# Tuning a nanobody against an ArsR family transcriptional regulator

The target is an ArsR family transcriptional regulator from the DPANN group.

Target sequence: MKSLFLKKQGTTPRNKVLDFLITYQELDYSLKEIAKLSGAGYSTIKILIKKLVKDRWVAPTRKISKIILYKLNVNNPEVKKFIEFYWEVIENEIQGREKVPVKDDFKSSSMKGLAVSAREV

Starting nanobody, numbered sequentially along its chain: QVQLVESGGGLVQPGGSLRLSCAASGFTLSTYLLNWYRQVPGQGLEWVTSIYSNGGTRYADSVKGRFTVSRDNPKSTVSLQMNSLKPEDTGVYYCMAIQSYPSFTTHWGQGTQVTVSS

Co-folded model of the target and the binder:
Amino acid sequence: MKSLFLKKQGTTPRNKVLDFLITYQELDYSLKEIAKLSGAGYSTIKILIKKLVKDRWVAPTRKISKIILYKLNVNNPEVKKFIEFYWEVIENEIQGREKVPVKDDFKSSSMKGLAVSAREV
Amino acid sequence: QVQLVESGGGLVQPGGSLRLSCAASGFTLSTYLLNWYRQVPGQGLEWVTSIYSNGGTRYADSVKGRFTVSRDNPKSTVSLQMNSLKPEDTGVYYCMAIQSYPSFTTHWGQGTQVTVSS
Repeated sequence: MKSLFLKKQGTTPRNKVLDFLITYQELDYSLKEIAKLSGAGYSTIKILIKKLVKDRWVAPTRKISKIILYKLNVNNPEVKKFIEFYWEVIENEIQGREKVPVKDDFKSSSMKGLAVSAREV
Repeated sequence: QVQLVESGGGLVQPGGSLRLSCAASGFTLSTYLLNWYRQVPGQGLEWVTSIYSNGGTRYADSVKGRFTVSRDNPKSTVSLQMNSLKPEDTGVYYCMAIQSYPSFTTHWGQGTQVTVSS
């Protein structure tokens, strides 16, 4: 299944990168790693990361040889609010699904026949 | 194989405390958003609390100040300390793990019953 955040907010390169960086916010990454792991094109990532650094959403952290590593700037108040929004999007979508798991030998969790869900307004 | 198993539920008097535990296996807990949900009879699932991969927490208004969520990544567990329990806290409590990247994946535990009654 595609990322729920991307499904709801669109699969733009910016959303792909932020989806990845928020999930793995504890580490820093090279541009090549961000492109590979986010699924956005490398040339797009080069332009996007420059903009995110200018906007203080991403920060350079260290340089290993000639490679600069980048990290989500979780101290930026805009980023903090966006992370809250990010998880709220995901939680609201799950709330709309309201699935109760059953014992099942399927590889992914699924509800057997009847989902215990209440569609509350 | 991914699995979440809740434990620690039971019968407790109003004002009492319980500590729920959720043991994870088959995945790296540290990159997941962990949640507790509860199912009250006759109602849908209610979100109770979340603990982010970076340790940040959020609580439903109905449990703020009474419940504390924590995670222990080396032990692959998430816990819910429930204090000052009320009859309206009665329900089946589910542990749930979310990963959005690279694809949306959810894992649910089987649930553990909490009953707050005299």

All structures and binding changes described here are computational predictions, not experimental observations.

## Mutant 1: I98M

Problem: Is the nanobody's CDR3 mutant I98M worth synthesizing for tighter binding?

Solution: No, it is predicted to bind worse. Methionine replaces a branched hydrophobic side chain with a longer, more flexible one. Neither version docks reliably, so contacts cannot explain the loss. The starting nanobody remains the parent sequence.

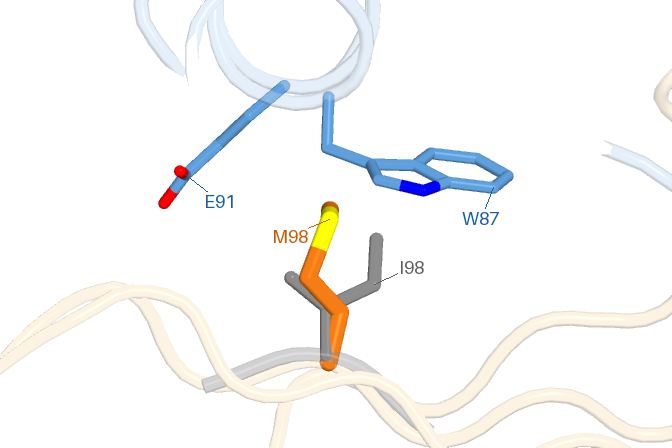
I98M with the old binder laid onto the new pose, showing the old side chain in gray, the new in orange, and target W87 and E91 in blue. Each close-up shows one of several predicted models, with close polar atoms joined by dashes; the text follows the consensus of the predictions, so the two can differ.

## Mutant 2: L33P

Problem: Summarise the binding consequence of L33P in CDR1.

Solution: Reduced predicted binding, so leucine stays. Proline restricts the backbone and removes an amide hydrogen, which may disturb the local fold, but neither version has a dependable pose in which to check this.

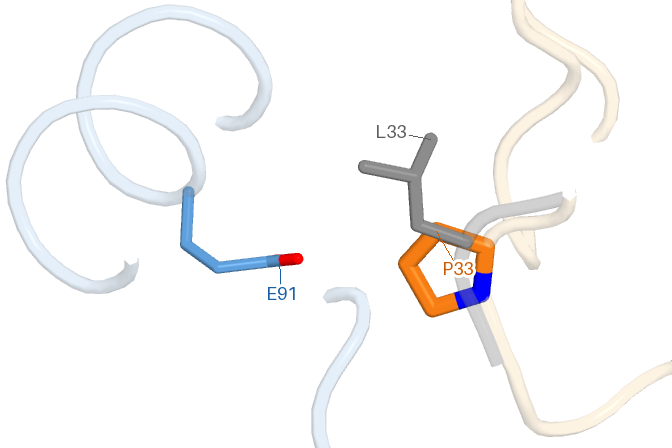
L33P near target E91, with the old binder laid onto the new pose.

## Mutant 3: Y101I

Problem: True or false: Y101I in CDR3 would boost affinity for the target.

Solution: False; predicted affinity goes down, and tyrosine is retained. Isoleucine gives up both an aromatic ring and a hydroxyl group. With both binders placed uncertainly, the loss cannot be traced to a contact.

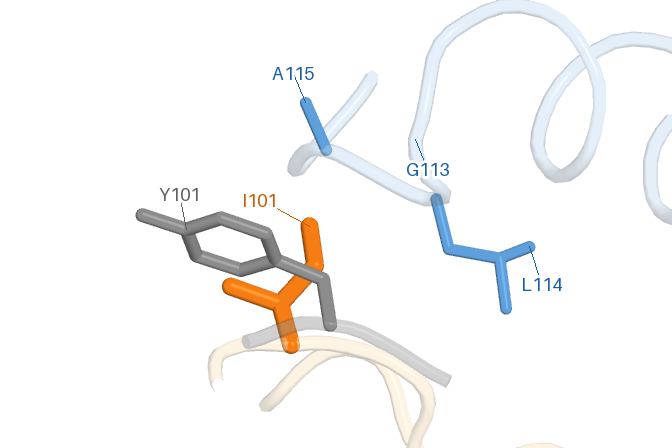
Y101I near target G113, L114 and A115, with the old binder overlaid on the new pose.

## Mutant 4: S100A

Problem: Would S100A in CDR3 be a gain or a loss for binding?

Solution: A predicted loss, and the parent sequence stands. Alanine lacks serine's hydrogen-bonding hydroxyl, although neither complex is defined well enough to identify a partner for that group.

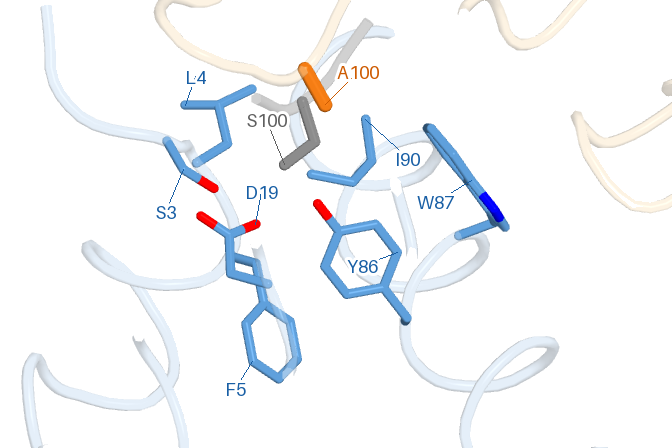
S100A with target S3, L4, F5 and I90 among the residues drawn.

## Mutant 5: F104W

Problem: True or false: with F104W in CDR3, the nanobody no longer binds as well as the parent sequence.

Solution: True, it is modelled to bind less well and is dropped. Tryptophan keeps the position aromatic but adds bulk. Without a trustworthy pose for either version, the cause stays open.

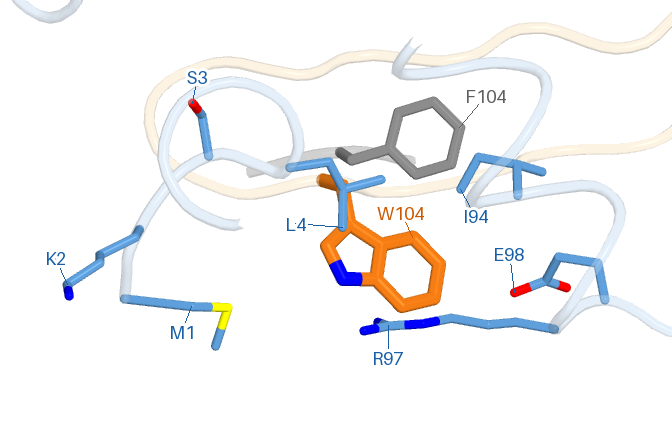
F104W amid target residues including K2, L4, I94 and R97.

## Mutant 6: R58W

Problem: Does the CDR2 mutant R58W gain or lose affinity?

Solution: It loses predicted affinity, so arginine stays. A flexible, positively charged side chain becomes a bulky neutral one. The charge may matter, but neither binder settles into a pose that could confirm it.

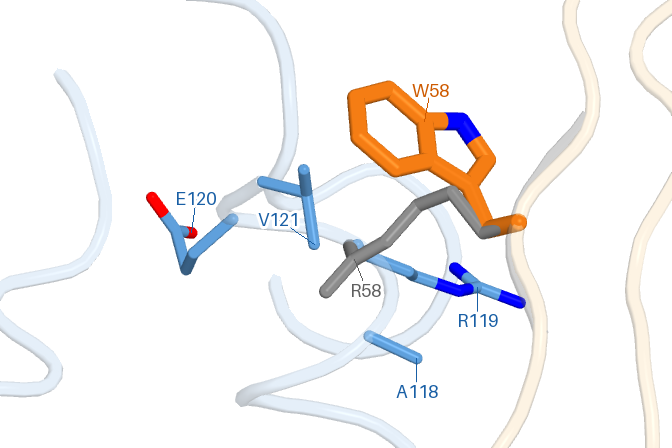
R58W near target A118, R119, E120 and V121, with the old binder superimposed on the new pose.

## Mutant 7: S103G

Problem: If the goal is tighter binding, is S103G in CDR3 worth making?

Solution: No, it is expected to bind worse and is set aside. Glycine removes the side chain and may loosen the loop. Both placements are too uncertain to offer a contact explanation.

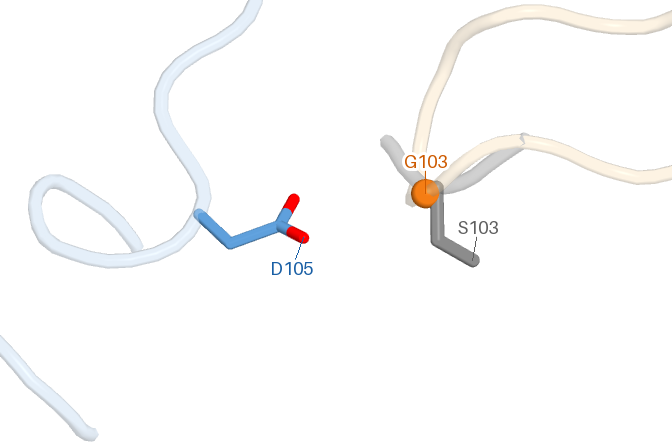
S103G near target D105, with the old binder laid onto the new pose.

## Mutant 8: S103P

Problem: What is the binding consequence of S103P, at the same CDR3 position?

Solution: Reduced computed binding, again with no reliable pose on either side. Both flexible glycine and rigid proline fall short, which suggests that serine's hydroxyl or backbone preferences suit this loop. Serine stays.

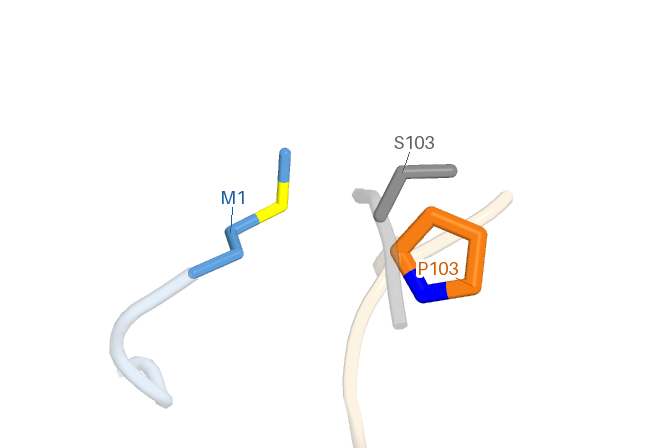
S103P near target M1, with the old binder overlaid on the new pose.

## Mutant 9: T106I

Problem: True or false: T106I in CDR3 would raise affinity.

Solution: True, predicted affinity goes up, and T106I enters the parent sequence. The threonine version has no dependable pose, and the new isoleucine makes no consistent contact with the target. The more hydrophobic side chain may help indirectly by shaping CDR3, but contacts do not explain the gain.

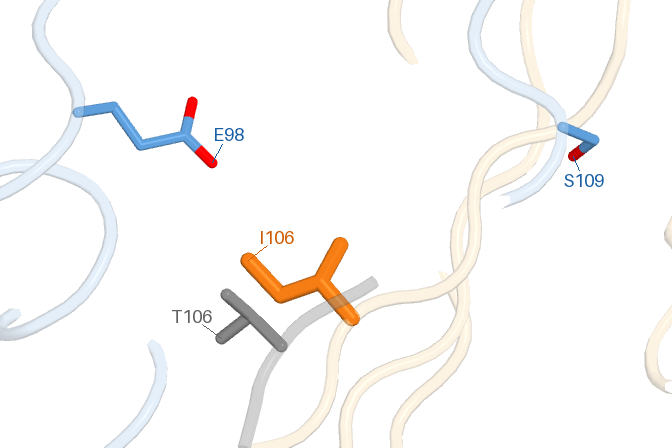
T106I with target E98 and S109.

## Mutant 10: Y32F

Problem: Is Y32F in CDR1 a gain or a loss for binding?

Solution: A predicted loss, so tyrosine stays. Binder Y32 only grazes target W87, yet without its hydroxyl the nanobody no longer docks reliably. So slight a contact hardly accounts for this; the hydroxyl may instead support the binder's own loops.

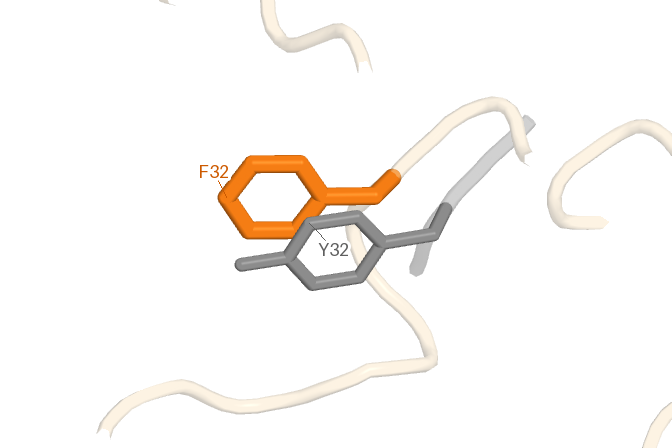
Y32F, with no target residue close enough to be drawn.

## Mutant 11: S50H

Problem: True or false: S50H in CDR2 leaves the nanobody binding less well than the parent sequence.

Solution: True, predicted binding weakens, and serine is kept. Serine hydrogen-bonds to target E91; histidine preserves that bond and also rests against E91. However, the pose shifts, bringing binder I98 onto target I90 while binder N54 leaves target I83. The larger ring plausibly forces a less favorable overall fit.

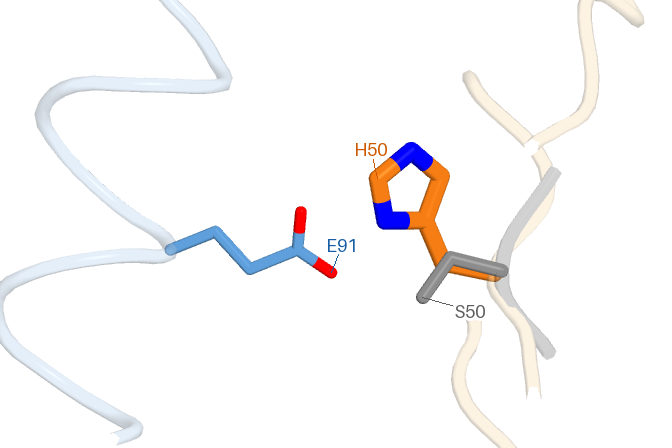
S50H with target E91.

## Mutant 12: Y101Q

Problem: Say whether the CDR3 mutant Y101Q gains or loses affinity.

Solution: It loses a great deal of predicted affinity and is discarded. Binder Y101 lies against target D19, F20, T23 and Y24 and hydrogen-bonds to the backbone of target L37. With glutamine, no reliable pose remains. Glutamine can form hydrogen bonds too, so polarity without the broad ring appears insufficient.

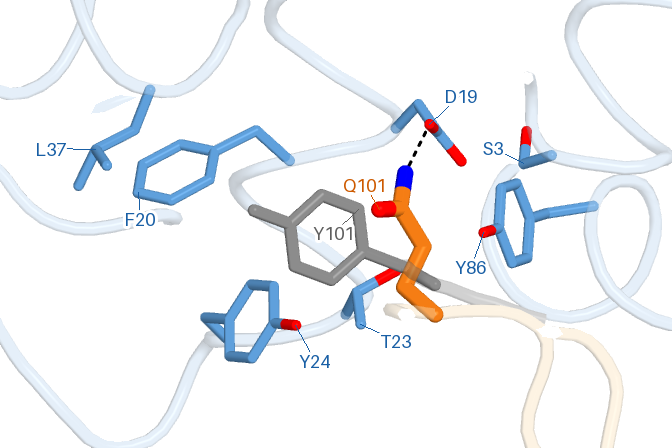
Y101Q amid target residues including D19, F20, T23, Y24 and L37.

## Mutant 13: S53N

Problem: Is S53N in CDR2 worth synthesizing for tighter binding?

Solution: Yes, likely so, as predicted binding improves. Serine hydrogen-bonds to target W87 and packs against it. In a shifted pose, asparagine keeps these interactions and adds hydrogen bonds to target Q25 and the backbone of target I22. Its amide, both donor and acceptor, seems to reach partners that serine cannot. S53N joins T106I in the parent sequence.

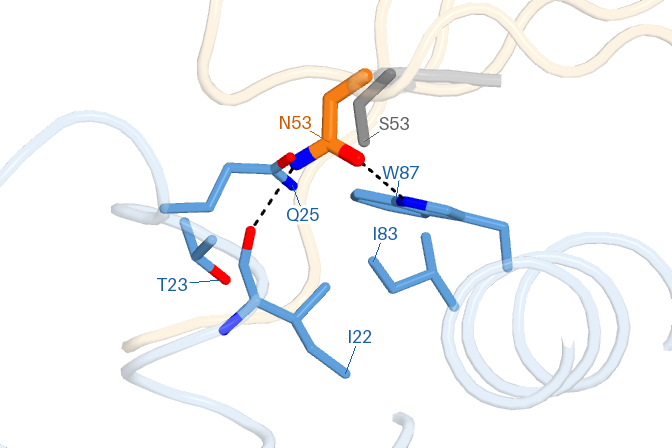
S53N with target I22, T23, Q25, I83 and W87.

## Mutant 14: Q99R

Problem: Summarise what Q99R in CDR3 does to binding.

Solution: Greatly enhanced predicted binding. Arginine keeps glutamine's packing against target T23 and adds a hydrogen bond to target Y24. The pose also moves, and binder S30 gains a hydrogen bond to target E26. The benefit probably combines arginine's longer reach with better seating of CDR1. Q99R is carried forward with S53N and T106I.

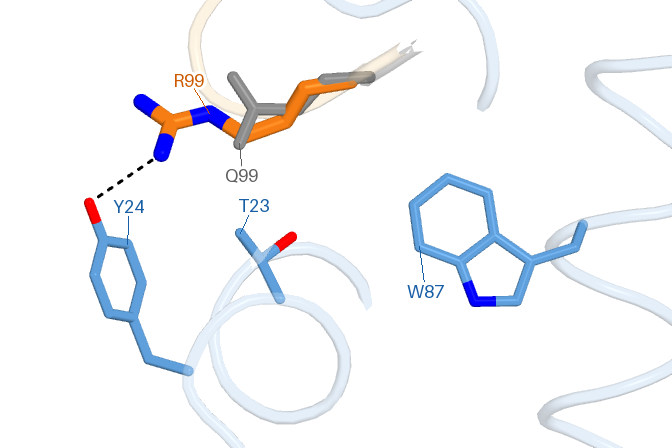
Q99R with target T23, Y24 and W87.

## Mutant 15: Y101L

Problem: True or false: Y101L in CDR3 would boost affinity.

Solution: False; predicted affinity falls sharply, and tyrosine stays. Leucine still touches target D19, F20, T23 and Y24, but loses both the packing and the backbone hydrogen bond at target L37.

As the pose shifts, binder S30 gains packing against target E26. Meanwhile binder Y52 loses its hydrogen bond to target E91, binder R99 leaves target T23, and binder P102 loses its backbone pairing with target S3. Hydrophobic bulk alone apparently cannot anchor the loop.

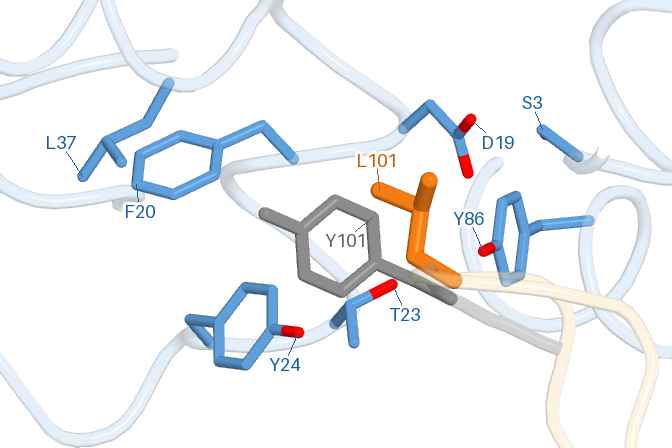
Y101L with target S3, D19, F20, T23, Y24, L37 and Y86.

## Mutant 16: F104I

Problem: Would F104I in CDR3 be a gain or a loss?

Solution: Neither; predicted binding is about the same, and the parent sequence stands. Phenylalanine nestles against target L4 and I94 while its backbone hydrogen-bonds to that of target K2. Isoleucine instead meets target F106, so a new hydrophobic contact may offset those given up.

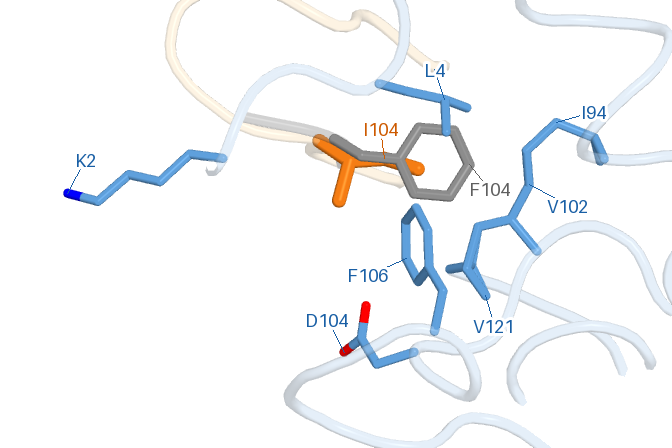
F104I amid target residues including K2, L4, I94 and F106.

## Mutant 17: S100T

Problem: True or false: with S100T in CDR3, binding falls below that of the parent sequence.

Solution: True, it is predicted to bind less well, so serine stays. Serine hydrogen-bonds to target S3 and the backbones of target L4 and F5, and touches target I90. Threonine packs against S3 and I90 but keeps only the hydrogen bond to L4.

The pose shifts: binder R99 trades packing on target T23 for target W87, and binder P102 loses its backbone bond to target S3. Since alanine also fares worse in the starting nanobody, this site seems to need a hydroxyl without an extra methyl group.

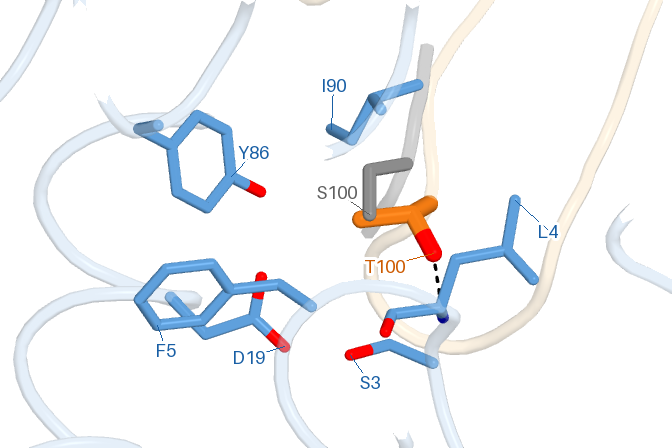
S100T with target S3, L4, F5, D19, Y86 and I90.

## Mutant 18: Y101V

Problem: Does the CDR3 mutant Y101V gain or lose affinity?

Solution: It loses predicted affinity by a wide margin and is not kept. Valine reaches only target D19 and T23, giving up target F20, Y24 and L37. Binder R99 also loses its hydrogen bond to target Y24, and binder P102 its backbone bond to target S3. Together with isoleucine, glutamine and leucine, this suggests that the site needs tyrosine's combination of ring, length and hydroxyl.

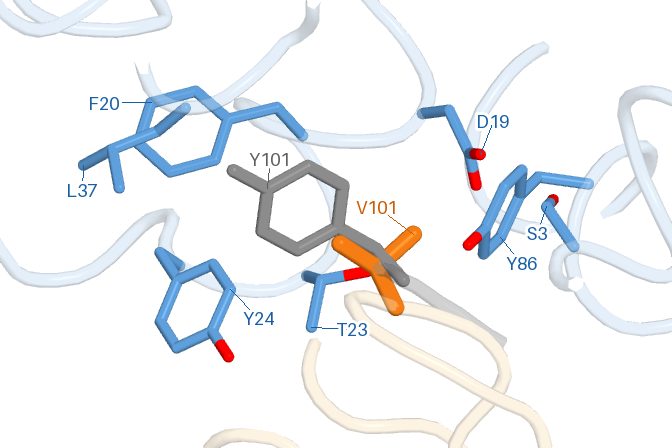
Y101V with target S3, D19, F20, T23, Y24, L37 and Y86.

## What this target wants from a binder

The best design is mutant 14, which carries the substitutions S53N, Q99R and T106I. It has a confidently modelled interface and is predicted to bind far better than the starting nanobody.

Final sequence: QVQLVESGGGLVQPGGSLRLSCAASGFTLSTYLLNWYRQVPGQGLEWVTSIYNNGGTRYADSVKGRFTVSRDNPKSTVSLQMNSLKPEDTGVYYCMAIRSYPSFTIHWGQGTQVTVSS

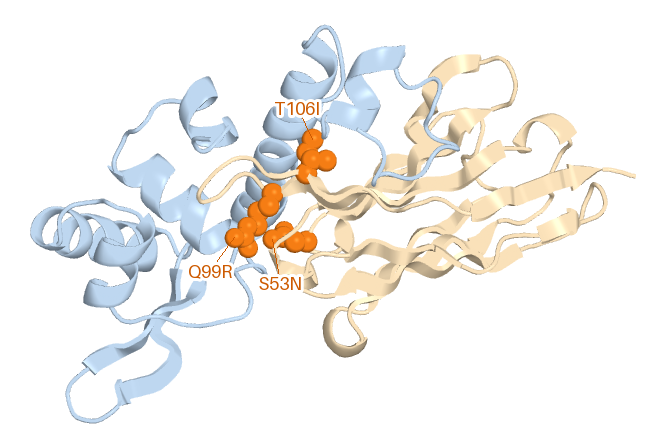
The whole final complex, with the target pale blue, the binder pale orange, and side chains that differ from the start as orange spheres.

The predictions favor a CDR3 anchored by tyrosine at 101, lying against target D19, F20, T23 and Y24 and reaching the backbone of target L37. Beside it, they favor a long hydrogen-bond donor, arginine, at 99 for target Y24, and a small serine at 100 for the target's N-terminal segment. Hydrophobic residues complete the loop: binder I98 meets target I90 and I94, and binder I106 touches target P101 in the final complex. Binder position 104 accepts phenylalanine or isoleucine.

In CDR2, the predictions favor compact polar side chains: asparagine at 53 for target I22, Q25 and W87, and serine at 50 for target E91. That glutamate also accepts a hydrogen bond from binder Y52 and forms a salt bridge with binder R58.

Above all, the predictions argue against replacing binder Y101 with aliphatic residues or glutamine. They also disfavor alanine or threonine at 100, histidine at 50, and removing the hydroxyl at 32. L33P, R58W, I98M, S103G, S103P and F104W all lower predicted binding too, though they are assessed only in the starting nanobody, whose pose is uncertain.